Side-chain swaps in a nanobody against LuxU

The helical surface of LuxU, a phosphorelay protein from Vibrio, mixes hydrophobic side chains with charged groups and small serines. A binder must cover the nonpolar parts without leaving polar groups stripped of water and short of partners. All structures and binding changes here are computed from each variant's predicted interface, not measured.

Target sequence: MDILNKEKIERLSNEIGADNLPVLLDIFLSELSLYKKTLLEDETVDKEKYLREISHALKSSAASFGADRLCHVSIDMDARIKAGEALNPVADLEKMVQHLEETRETYQALVAK

Starting nanobody: QVQLQESGGGLVQPGGSLRLSCAASGFTFDDVSMNWVRQAPGEGREWVSSIWGNSGLTYYADSVKGRFTIARDNVKNTLYLLMDSLKSDDTAVYYCARISLGDGEDGSPLVSWGQGTQVTVSS

Predicted structure:
Amino acid sequence: MDILNKEKIERLSNEIGADNLPVLLDIFLSELSLYKKTLLEDETVDKEKYLREISHALKSSAASFGADRLCHVSIDMDARIKAGEALNPVADLEKMVQHLEETRETYQALVAK
Amino acid sequence: QVQLQESGGGLVQPGGSLRLSCAASGFTFDDVSMNWVRQAPGEGREWVSSIWGNSGLTYYADSVKGRFTIARDNVKNTLYLLMDSLKSDDTAVYYCARISLGDGEDGSPLVSWGQGTQVTVSS
């Protein structure tokens, strides 16, 4: 699984216009940063519930931007939730944060080009 | 079978207001990010605003920030753009757009577009 699917990014760029790609990538980066910050820093949030919510949301946004590895992790976590599995609030949080940061770093480098 | 149908465009004076609507069908609306994009005569497409799936995050181009508001109604499967303090530079065809959830491997377009609704701001 690629962190960034170059073919999908190129197709997206062609369909929306190359000038618009950085705008959409910035929106995606903002989403990733928000989720990571909330998981790590917001003590008022029920982390297990939040993991459920963002796993569902990331299926859509990660797929849209060719973030295949993050998309796969999000699909797997969302499927576990729908099957009635309780998430592990330590291990599953750490896994999601790790994938959010690796994806954010990769896409930030793409935007900086 | 994705269908997006815009409405609410029209002729308005500078400083005026309009509300655009986009009726969506053929997909699970509340799971996806929805977007407003505009194209002025002789120009490329300009990304105006987005509202993200379940997170509800909203984004605006600098040219419209503070004047436009994007909203969604997941019960009615409808996307809105509330436009205030309209300027002649806002004259364009406005499209709603959905970025595909799939990888497009079957040759399907990654972006689904509506037919557009004309907004004309005339002084």
């Amino acid at each position: 699984m690629d962190i960034l699917n170059k073919e999908k990014i190129e197709r997206l760029s062609n369909e929306i216009g190359a000038d618009n790609l950085p705008v959409l990538l910035d929106i995606f980066l903002s989403e990733l940063s928000l989720y990571k910050k909330t998981l790590l820093e917001d003590e008022t949030v029920d982390k297990e519930k939040y993991l459920r919510e963002i796993s569902h949301a990331l299926k859509s946004s990660a797929a849209s931007f060719g973030a295949d590895r993050l998309c796969h992790v999000s699909i797997d976590m969302d499927a576990r939730i729908k099957a009635g599995e309780a998430l592990n609030p330590v291990a599953d949080l750490e896994k999601m944060v790790q994938h959010l940061e690796e994806t954010r770093e990769t896409y930030q480098a793409l935007v900086a080009k | 079978q994705v269908q997006l149908q815009e409405s609410g465009g029209g002729l308005v004076q500078p400083g005026g207001s309009l509300r655009l609507s986009c009726a969506a069908s053929g997909f699970t609306f509340d799971d996806v990010s929805m977007n407003w994009v505009r194209q002025a005569p002789g120009e490329g497409r300009e990304w105006v605003s987005s509202i993200w799936g379940n997170s509800g995050l909203t984004y605006y181009a600098d040219s419209v920030k503070g004047r436009f508001t994007i909203a969604r109604d997941n019960v009615k499967n409808t996307l809105y753009l509330l436009m205030d303090s309209l300027k002649s530079d806002d004259t364009a065809v406005y499209y709603c757009a959905r970025i595909s959830l799939g990888d497009g491997e079957d040759g399907s377009p990654l972006v689904s577009w509506g037919q557009g609704t004309q907004v004309t701001v005339s002084s």

Numbering is sequential along each chain, not by an antibody scheme. Each mutant is made from and compared with the parent sequence, meaning the best design so far.

Mutant 1. Against the target, S108T/L110E is predicted to perform worse than the parent sequence. In the binder's CDR3, Leu110 lies against target Lys8, Arg11, Leu12 and Glu15, whereas Glu110 keeps no lasting contact. Binder position 108 also loses its backbone hydrogen bond to target Arg11. Lost nonpolar contact is a plausible cause, though the swaps are not separated.

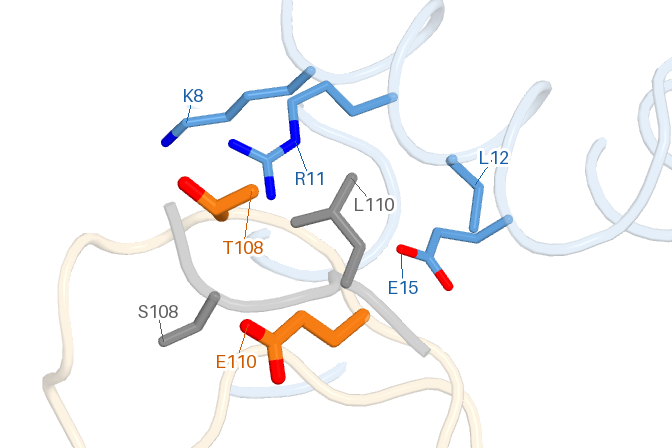
S108T/L110E, with old side chains in gray, new ones in orange, and target Lys8, Arg11, Leu12 and Glu15 in blue. These views use one predicted model apiece and draw its polar contacts as dashes; the description keeps to bonds found in a majority of the models.

Mutant 2. The L101V variant is expected to show stronger binding than the parent sequence. In CDR3, binder Leu101 touches target Ser60, while valine touches both Ser60 and Ala63. The backbone hydrogen bond of binder Ser100 moves from target Ser64 to Lys8. Valine may sit more comfortably than leucine against these small residues. L101V is carried forward.

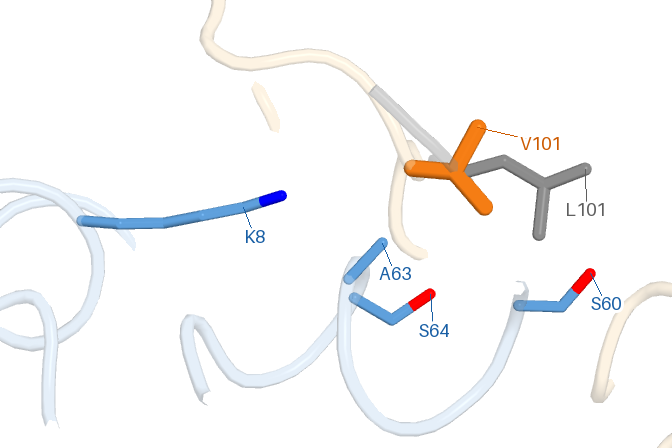
L101V beside target Lys8, Ser60, Ala63 and Ser64.

Mutant 3. The V101E variant is modelled to bind about as tightly as the parent sequence. Glutamate keeps the contacts with target Ser60 and Ala63, hydrogen-bonds to that serine, and adds a backbone bond to target Lys8. Binder Trp52 gains a hydrogen bond to target Glu31. The cost of desolvating a carboxylate may offset these additions. Valine stays.

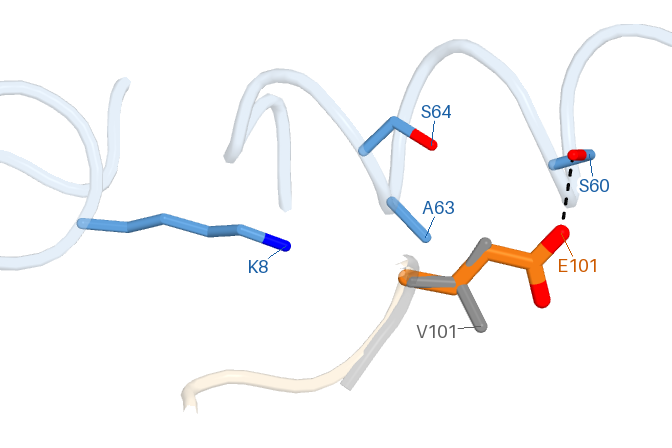
V101E beside target Lys8, Ser60, Ala63 and Ser64.

Mutant 4. The L110D variant is predicted to bind the target worse. Aspartate forms a salt bridge with target Arg11 but gives up leucine's contacts with target Lys8, Leu12 and Glu15. Binder Ser100 and Gly102 lose their backbone bonds to target Lys8. A charge pair apparently cannot replace a nonpolar side chain lying along this helix.

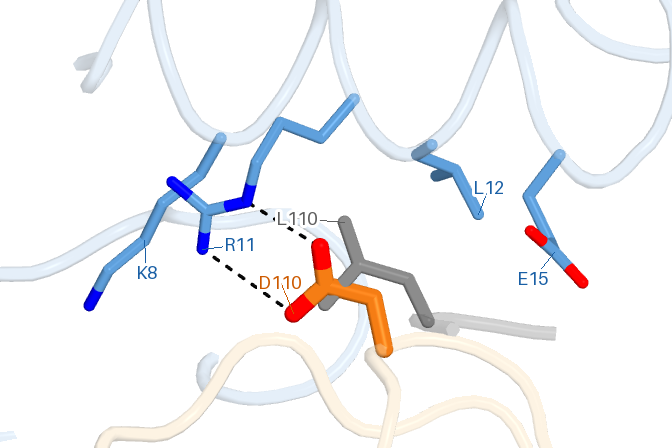
L110D with target Lys8, Arg11, Leu12 and Glu15.

Mutant 5. Computed affinity for the target after N35F is reduced. In CDR1, both binder Asn35 and its replacement only graze target Leu24, yet CDR3 loses backbone bonds to target Lys8 and Arg11. The effect looks indirect, perhaps because the bulky ring disturbs the seating of that loop.

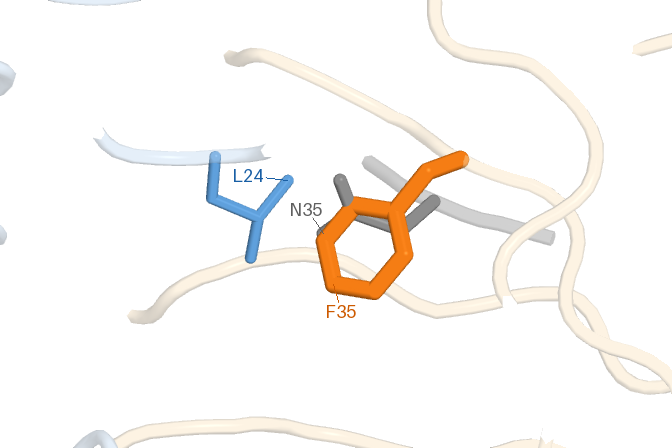
N35F near target Leu24.

Mutant 6. In the computational screen, V101S/P109W is predicted to weaken binding. Binder Trp109 rests against target Lys8 and Arg11, making fuller contact than proline, but binder Ser101 loses valine's fit against target Ser60 and Ala63. CDR3 backbone bonds to target Lys8 and Arg11 also disappear. Either the smaller residue or the loss of proline's rigidity could be responsible.

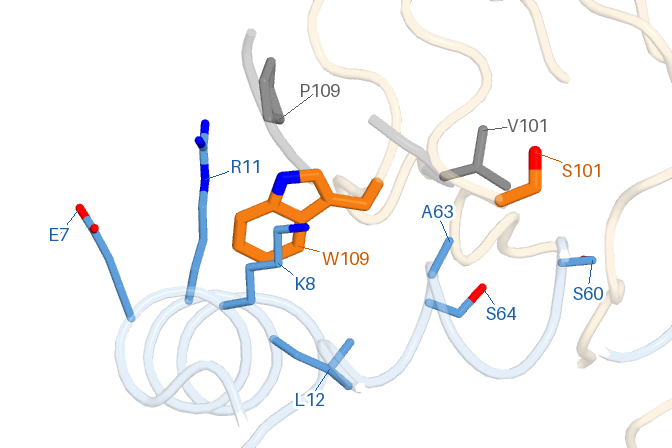
V101S/P109W, with the old binder laid onto the new pose, near target Lys8, Arg11, Ser60 and Ala63.

Mutant 7. Against the target, Y59L/P109G is predicted to perform worse than the parent sequence. In CDR2, binder Tyr59 contacts target Ile27 and hydrogen-bonds to target Glu31; leucine merely rests against the glutamate. Binder position 109 remains marginal to the interface, but nearby backbone bonds to target Lys8 and Arg11 are lost. The missing hydroxyl and a looser CDR3 are both possible causes.

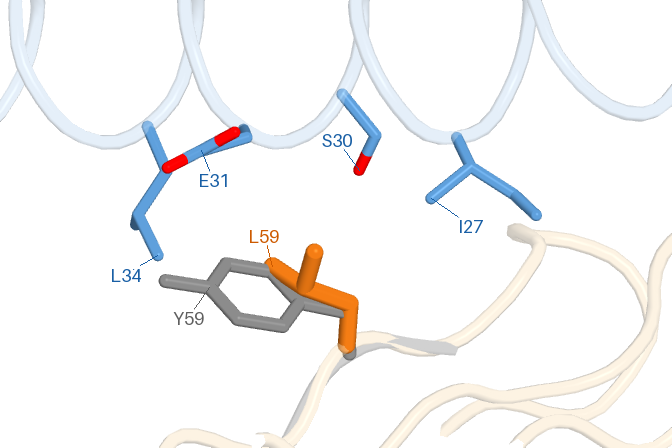
Y59L, with the old binder laid onto the new pose, near target Ile27, Ser30, Glu31 and Leu34.

Mutant 8. The G102S variant is expected to show binding on par with the parent sequence. This CDR3 position bonds to target Lys8 through its backbone, which serine can do as well as glycine. Binder Asp103 loses a backbone bond to target Arg11 at no evident cost. Glycine stays.

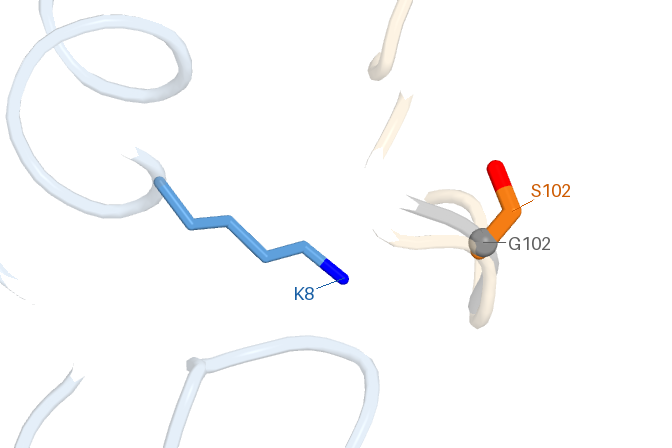
G102S beside target Lys8.

Mutant 9. The Y59E variant is modelled to bind far less tightly than the parent sequence. Tyrosine's contacts with target Ile27 and Glu31 vanish, and glutamate only skims target Ser30 and Leu34. The nanobody settles differently, and its framework residues Arg45 and Trp47 lose their backbone bonds to target Asn20. Repulsion from target Glu31, together with loss of the ring, may drive the movement.

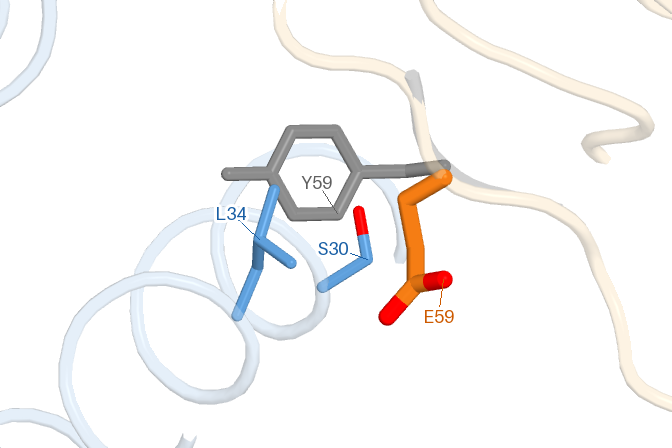
Y59E, with the old binder laid onto the new pose, near target Ser30 and Leu34.

Mutant 10. The V101L/L110N variant is predicted to bind the target worse. The restored binder Leu101 now reaches target Lys8, Leu12, Ala63, Ser64 and Phe65. Binder Asn110 keeps the backbone bond to target Glu15 but none of leucine's packing. Both swaps may contribute, since leucine trails valine at 101 in mutant 2 and a polar residue at 110 fares poorly in mutant 4.

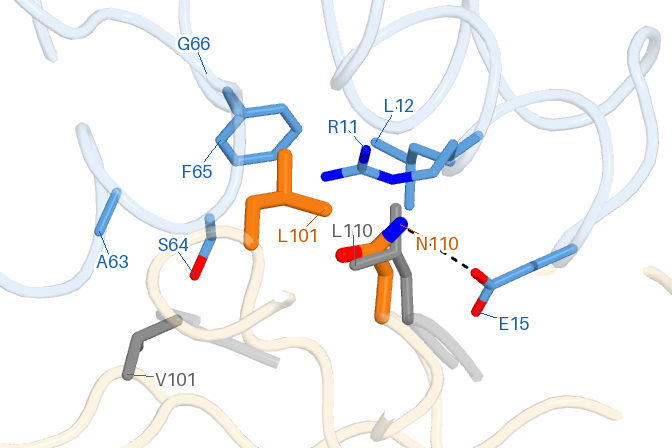
V101L/L110N with target Arg11, Leu12, Glu15, Ala63, Ser64 and Phe65.

Mutant 11. Computed affinity after V111Y is sharply reduced. Binder Val111, late in CDR3, fits against target Glu15 and Ile16 and makes a backbone bond to the former. Tyrosine still touches the glutamate but loses both that bond and the isoleucine contact. The binder repositions and its Ile99 leaves target Ser64, suggesting that the ring is too large for this spot.

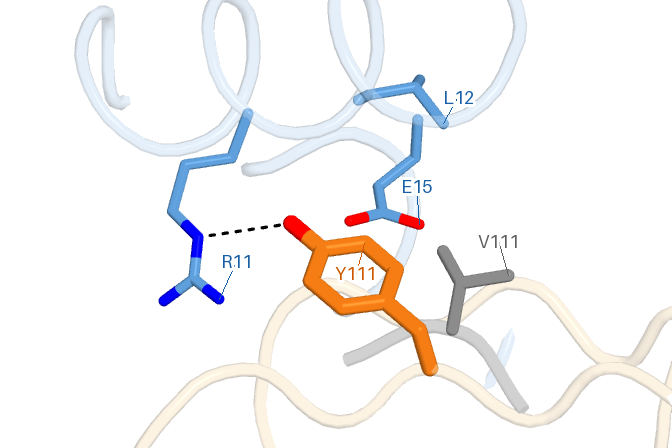
V111Y, with the old binder laid onto the new pose, near target Arg11, Leu12 and Glu15.

Mutant 12. In the screen, N54D/P109L is predicted to weaken binding greatly. In the parent sequence, Asn54 of CDR2 hydrogen-bonds to target His56 and touches target Ala57, while binder Pro109 brushes target Arg11 and Glu15. The mutant cannot be placed reliably on LuxU, so contacts cannot explain the drop or assign it to either swap.

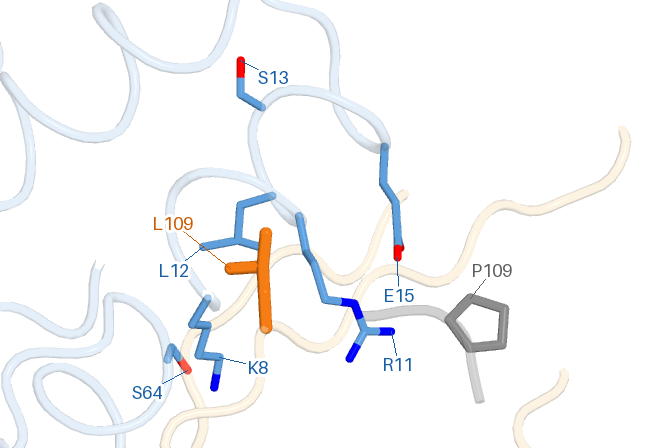
P109L, with the variant laid onto the earlier design's pose, near target Lys8, Arg11, Leu12 and Glu15.

Mutant 13. Against the target, I99L is predicted to perform better than the parent sequence. At this CDR3 position, leucine keeps isoleucine's contacts with target Ser64 and Phe65 but drops target Leu12. Binder Ser55 gains a hydrogen bond to target Glu31, and binder Ser100 a backbone bond to target Ser64, while backbone bonds to target Lys8 and Arg11 are lost. Different branching may reseat the loop, though this mixed exchange does not clearly explain the gain. I99L is carried forward.

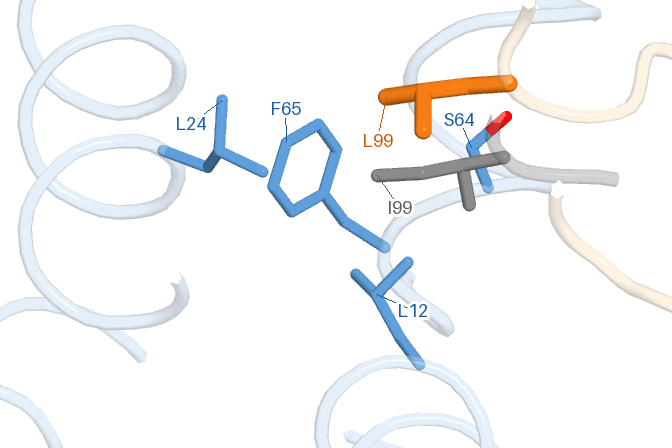
I99L among target Leu12, Leu24, Ser64 and Phe65.

Mutant 14. The N54F/L110V variant is predicted to bind the target better. Where binder Asn54 now touches only target Ala57, phenylalanine also reaches target Tyr35, Tyr50, Glu53 and Ile54. Binder Val110 preserves leucine's contacts, including the backbone bond to target Glu15. Covering a largely aromatic and aliphatic patch is a plausible benefit, but neither swap is tested alone. Both are carried forward.

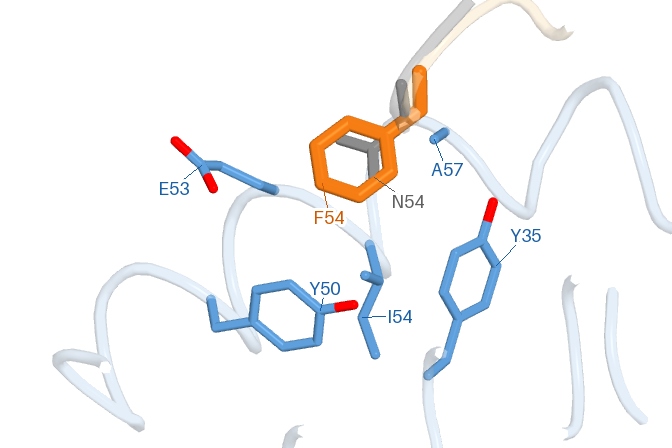
N54F with target Tyr35, Tyr50, Glu53, Ile54 and Ala57.

Mutant 15. In this newer background, G102S is modelled to bind about as tightly as the parent sequence. Glycine and serine again both make the backbone bond to target Lys8, and binder Asp31 gains one to target Ser60. The added hydroxyl seems to find no useful partner, and glycine is retained.

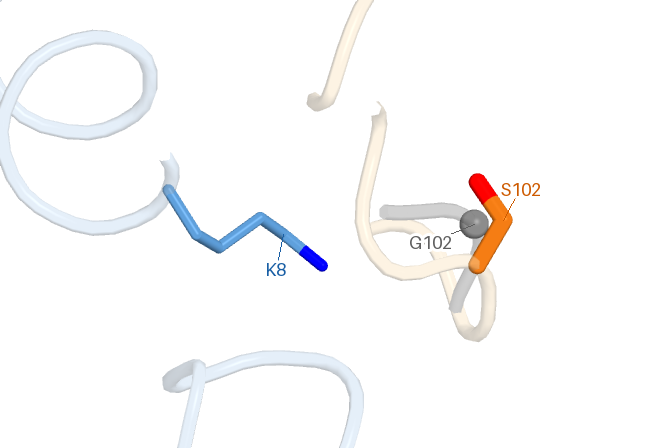
G102S next to target Lys8.

Mutant 16. The G53S variant is predicted to bind the target better. Neither residue holds a stable target contact from this CDR2 position. Binder Trp47 gains contact with target Leu24, while binder Trp52 loses a hydrogen bond to target Tyr35. Serine may restrain the loop between its aromatic neighbours, but the contacts do not establish this. G53S is carried forward.

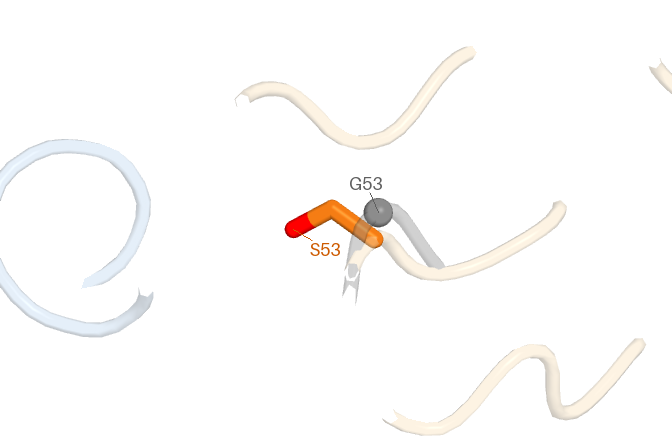
G53S, with no target residue close enough to be drawn.

Mutant 17. Computed affinity after N35G is sharply reduced. Only a glancing contact with target Leu24 is lost directly, but binder Leu99 also comes away from target Leu12 and Ser64. Together with N35F, this suggests that binder Asn35 supports CDR3 in a way that neither a large ring nor an absent side chain reproduces.

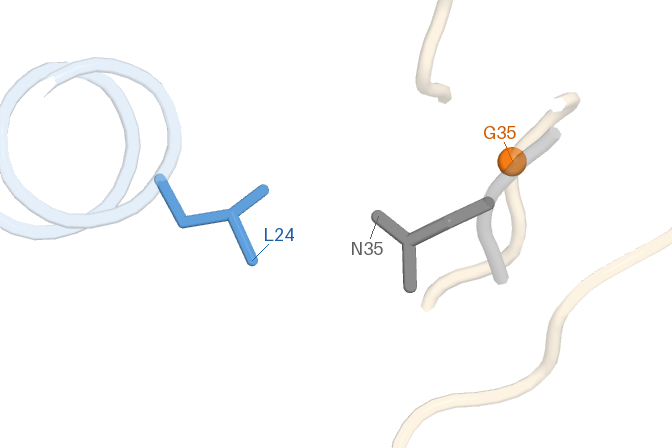
N35G near target Leu24.

Mutant 18. In the screen, W52F is predicted to weaken binding. Binder Trp52 in CDR2 spans target Ile27, Phe28, Glu31, Ser61 and Phe65, of which phenylalanine retains only Ile27 and Glu31. Binder Ser55 and Tyr59 also lose their hydrogen bonds to that glutamate. The broader indole appears necessary to bridge these helices.

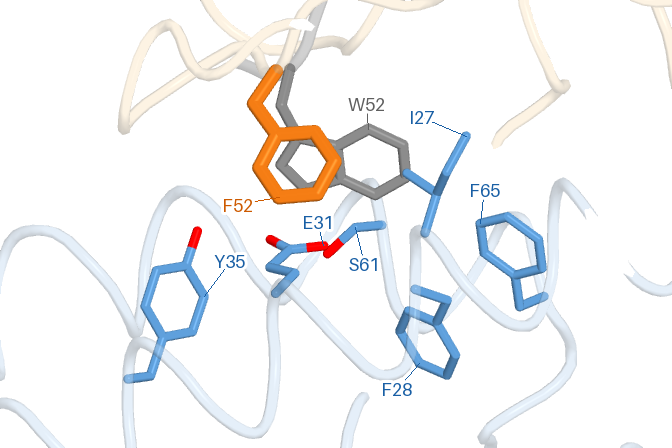
W52F among target Ile27, Phe28, Glu31, Tyr35, Ser61 and Phe65.

The best design overall is mutant 16, which carries G53S/N54F/I99L/L101V/L110V. It is predicted to bind far better than the starting nanobody, and its interface is modelled with confidence.

Final sequence: QVQLQESGGGLVQPGGSLRLSCAASGFTFDDVSMNWVRQAPGEGREWVSSIWSFSGLTYYADSVKGRFTIARDNVKNTLYLLMDSLKSDDTAVYYCARLSVGDGEDGSPVVSWGQGTQVTVSS

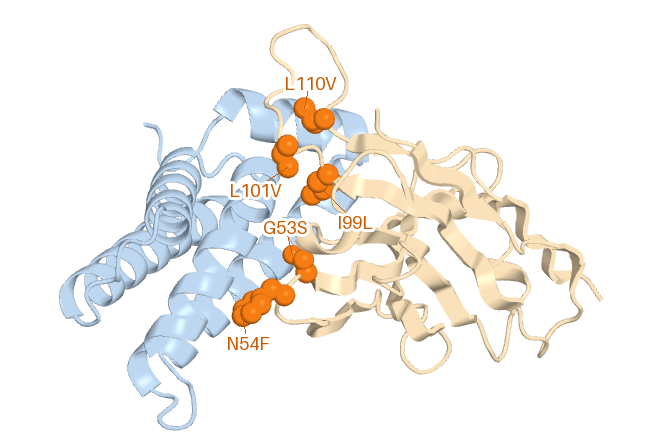
The whole final complex, with the target pale blue, the binder pale orange, and side chains that differ from the start as orange spheres.

Against LuxU, the predictions favor an aromatic CDR2. Binder Trp52 bridges target Ile27, Phe28 and Phe65, and binder Tyr59 joins Ser55 in hydrogen-bonding to target Glu31. Binder Phe54 covers the patch around target Tyr35 and Tyr50, although its benefit is seen only alongside L110V. Serine is preferred to glycine at binder position 53. Framework Arg45 and Trp47, never swapped, hold target Asn20 through backbone bonds.

In CDR3, the predictions favor modest aliphatic side chains: leucine at 99 against target Ser64 and Phe65, valine at 101 against target Ser60, valine or leucine at 110 along target Arg11 and Leu12, and valine at 111 beside target Glu15 and Ile16. The binder tolerates glutamate at 101 and serine at 102.

The predictions disfavor polar or acidic residues at binder position 110, even with a salt bridge available, as well as glutamate at 59, tyrosine at 111 and a smaller ring at 52. They favor keeping binder Asn35 despite its scant contact, and more tentatively Pro109, which is only ever replaced alongside another swap.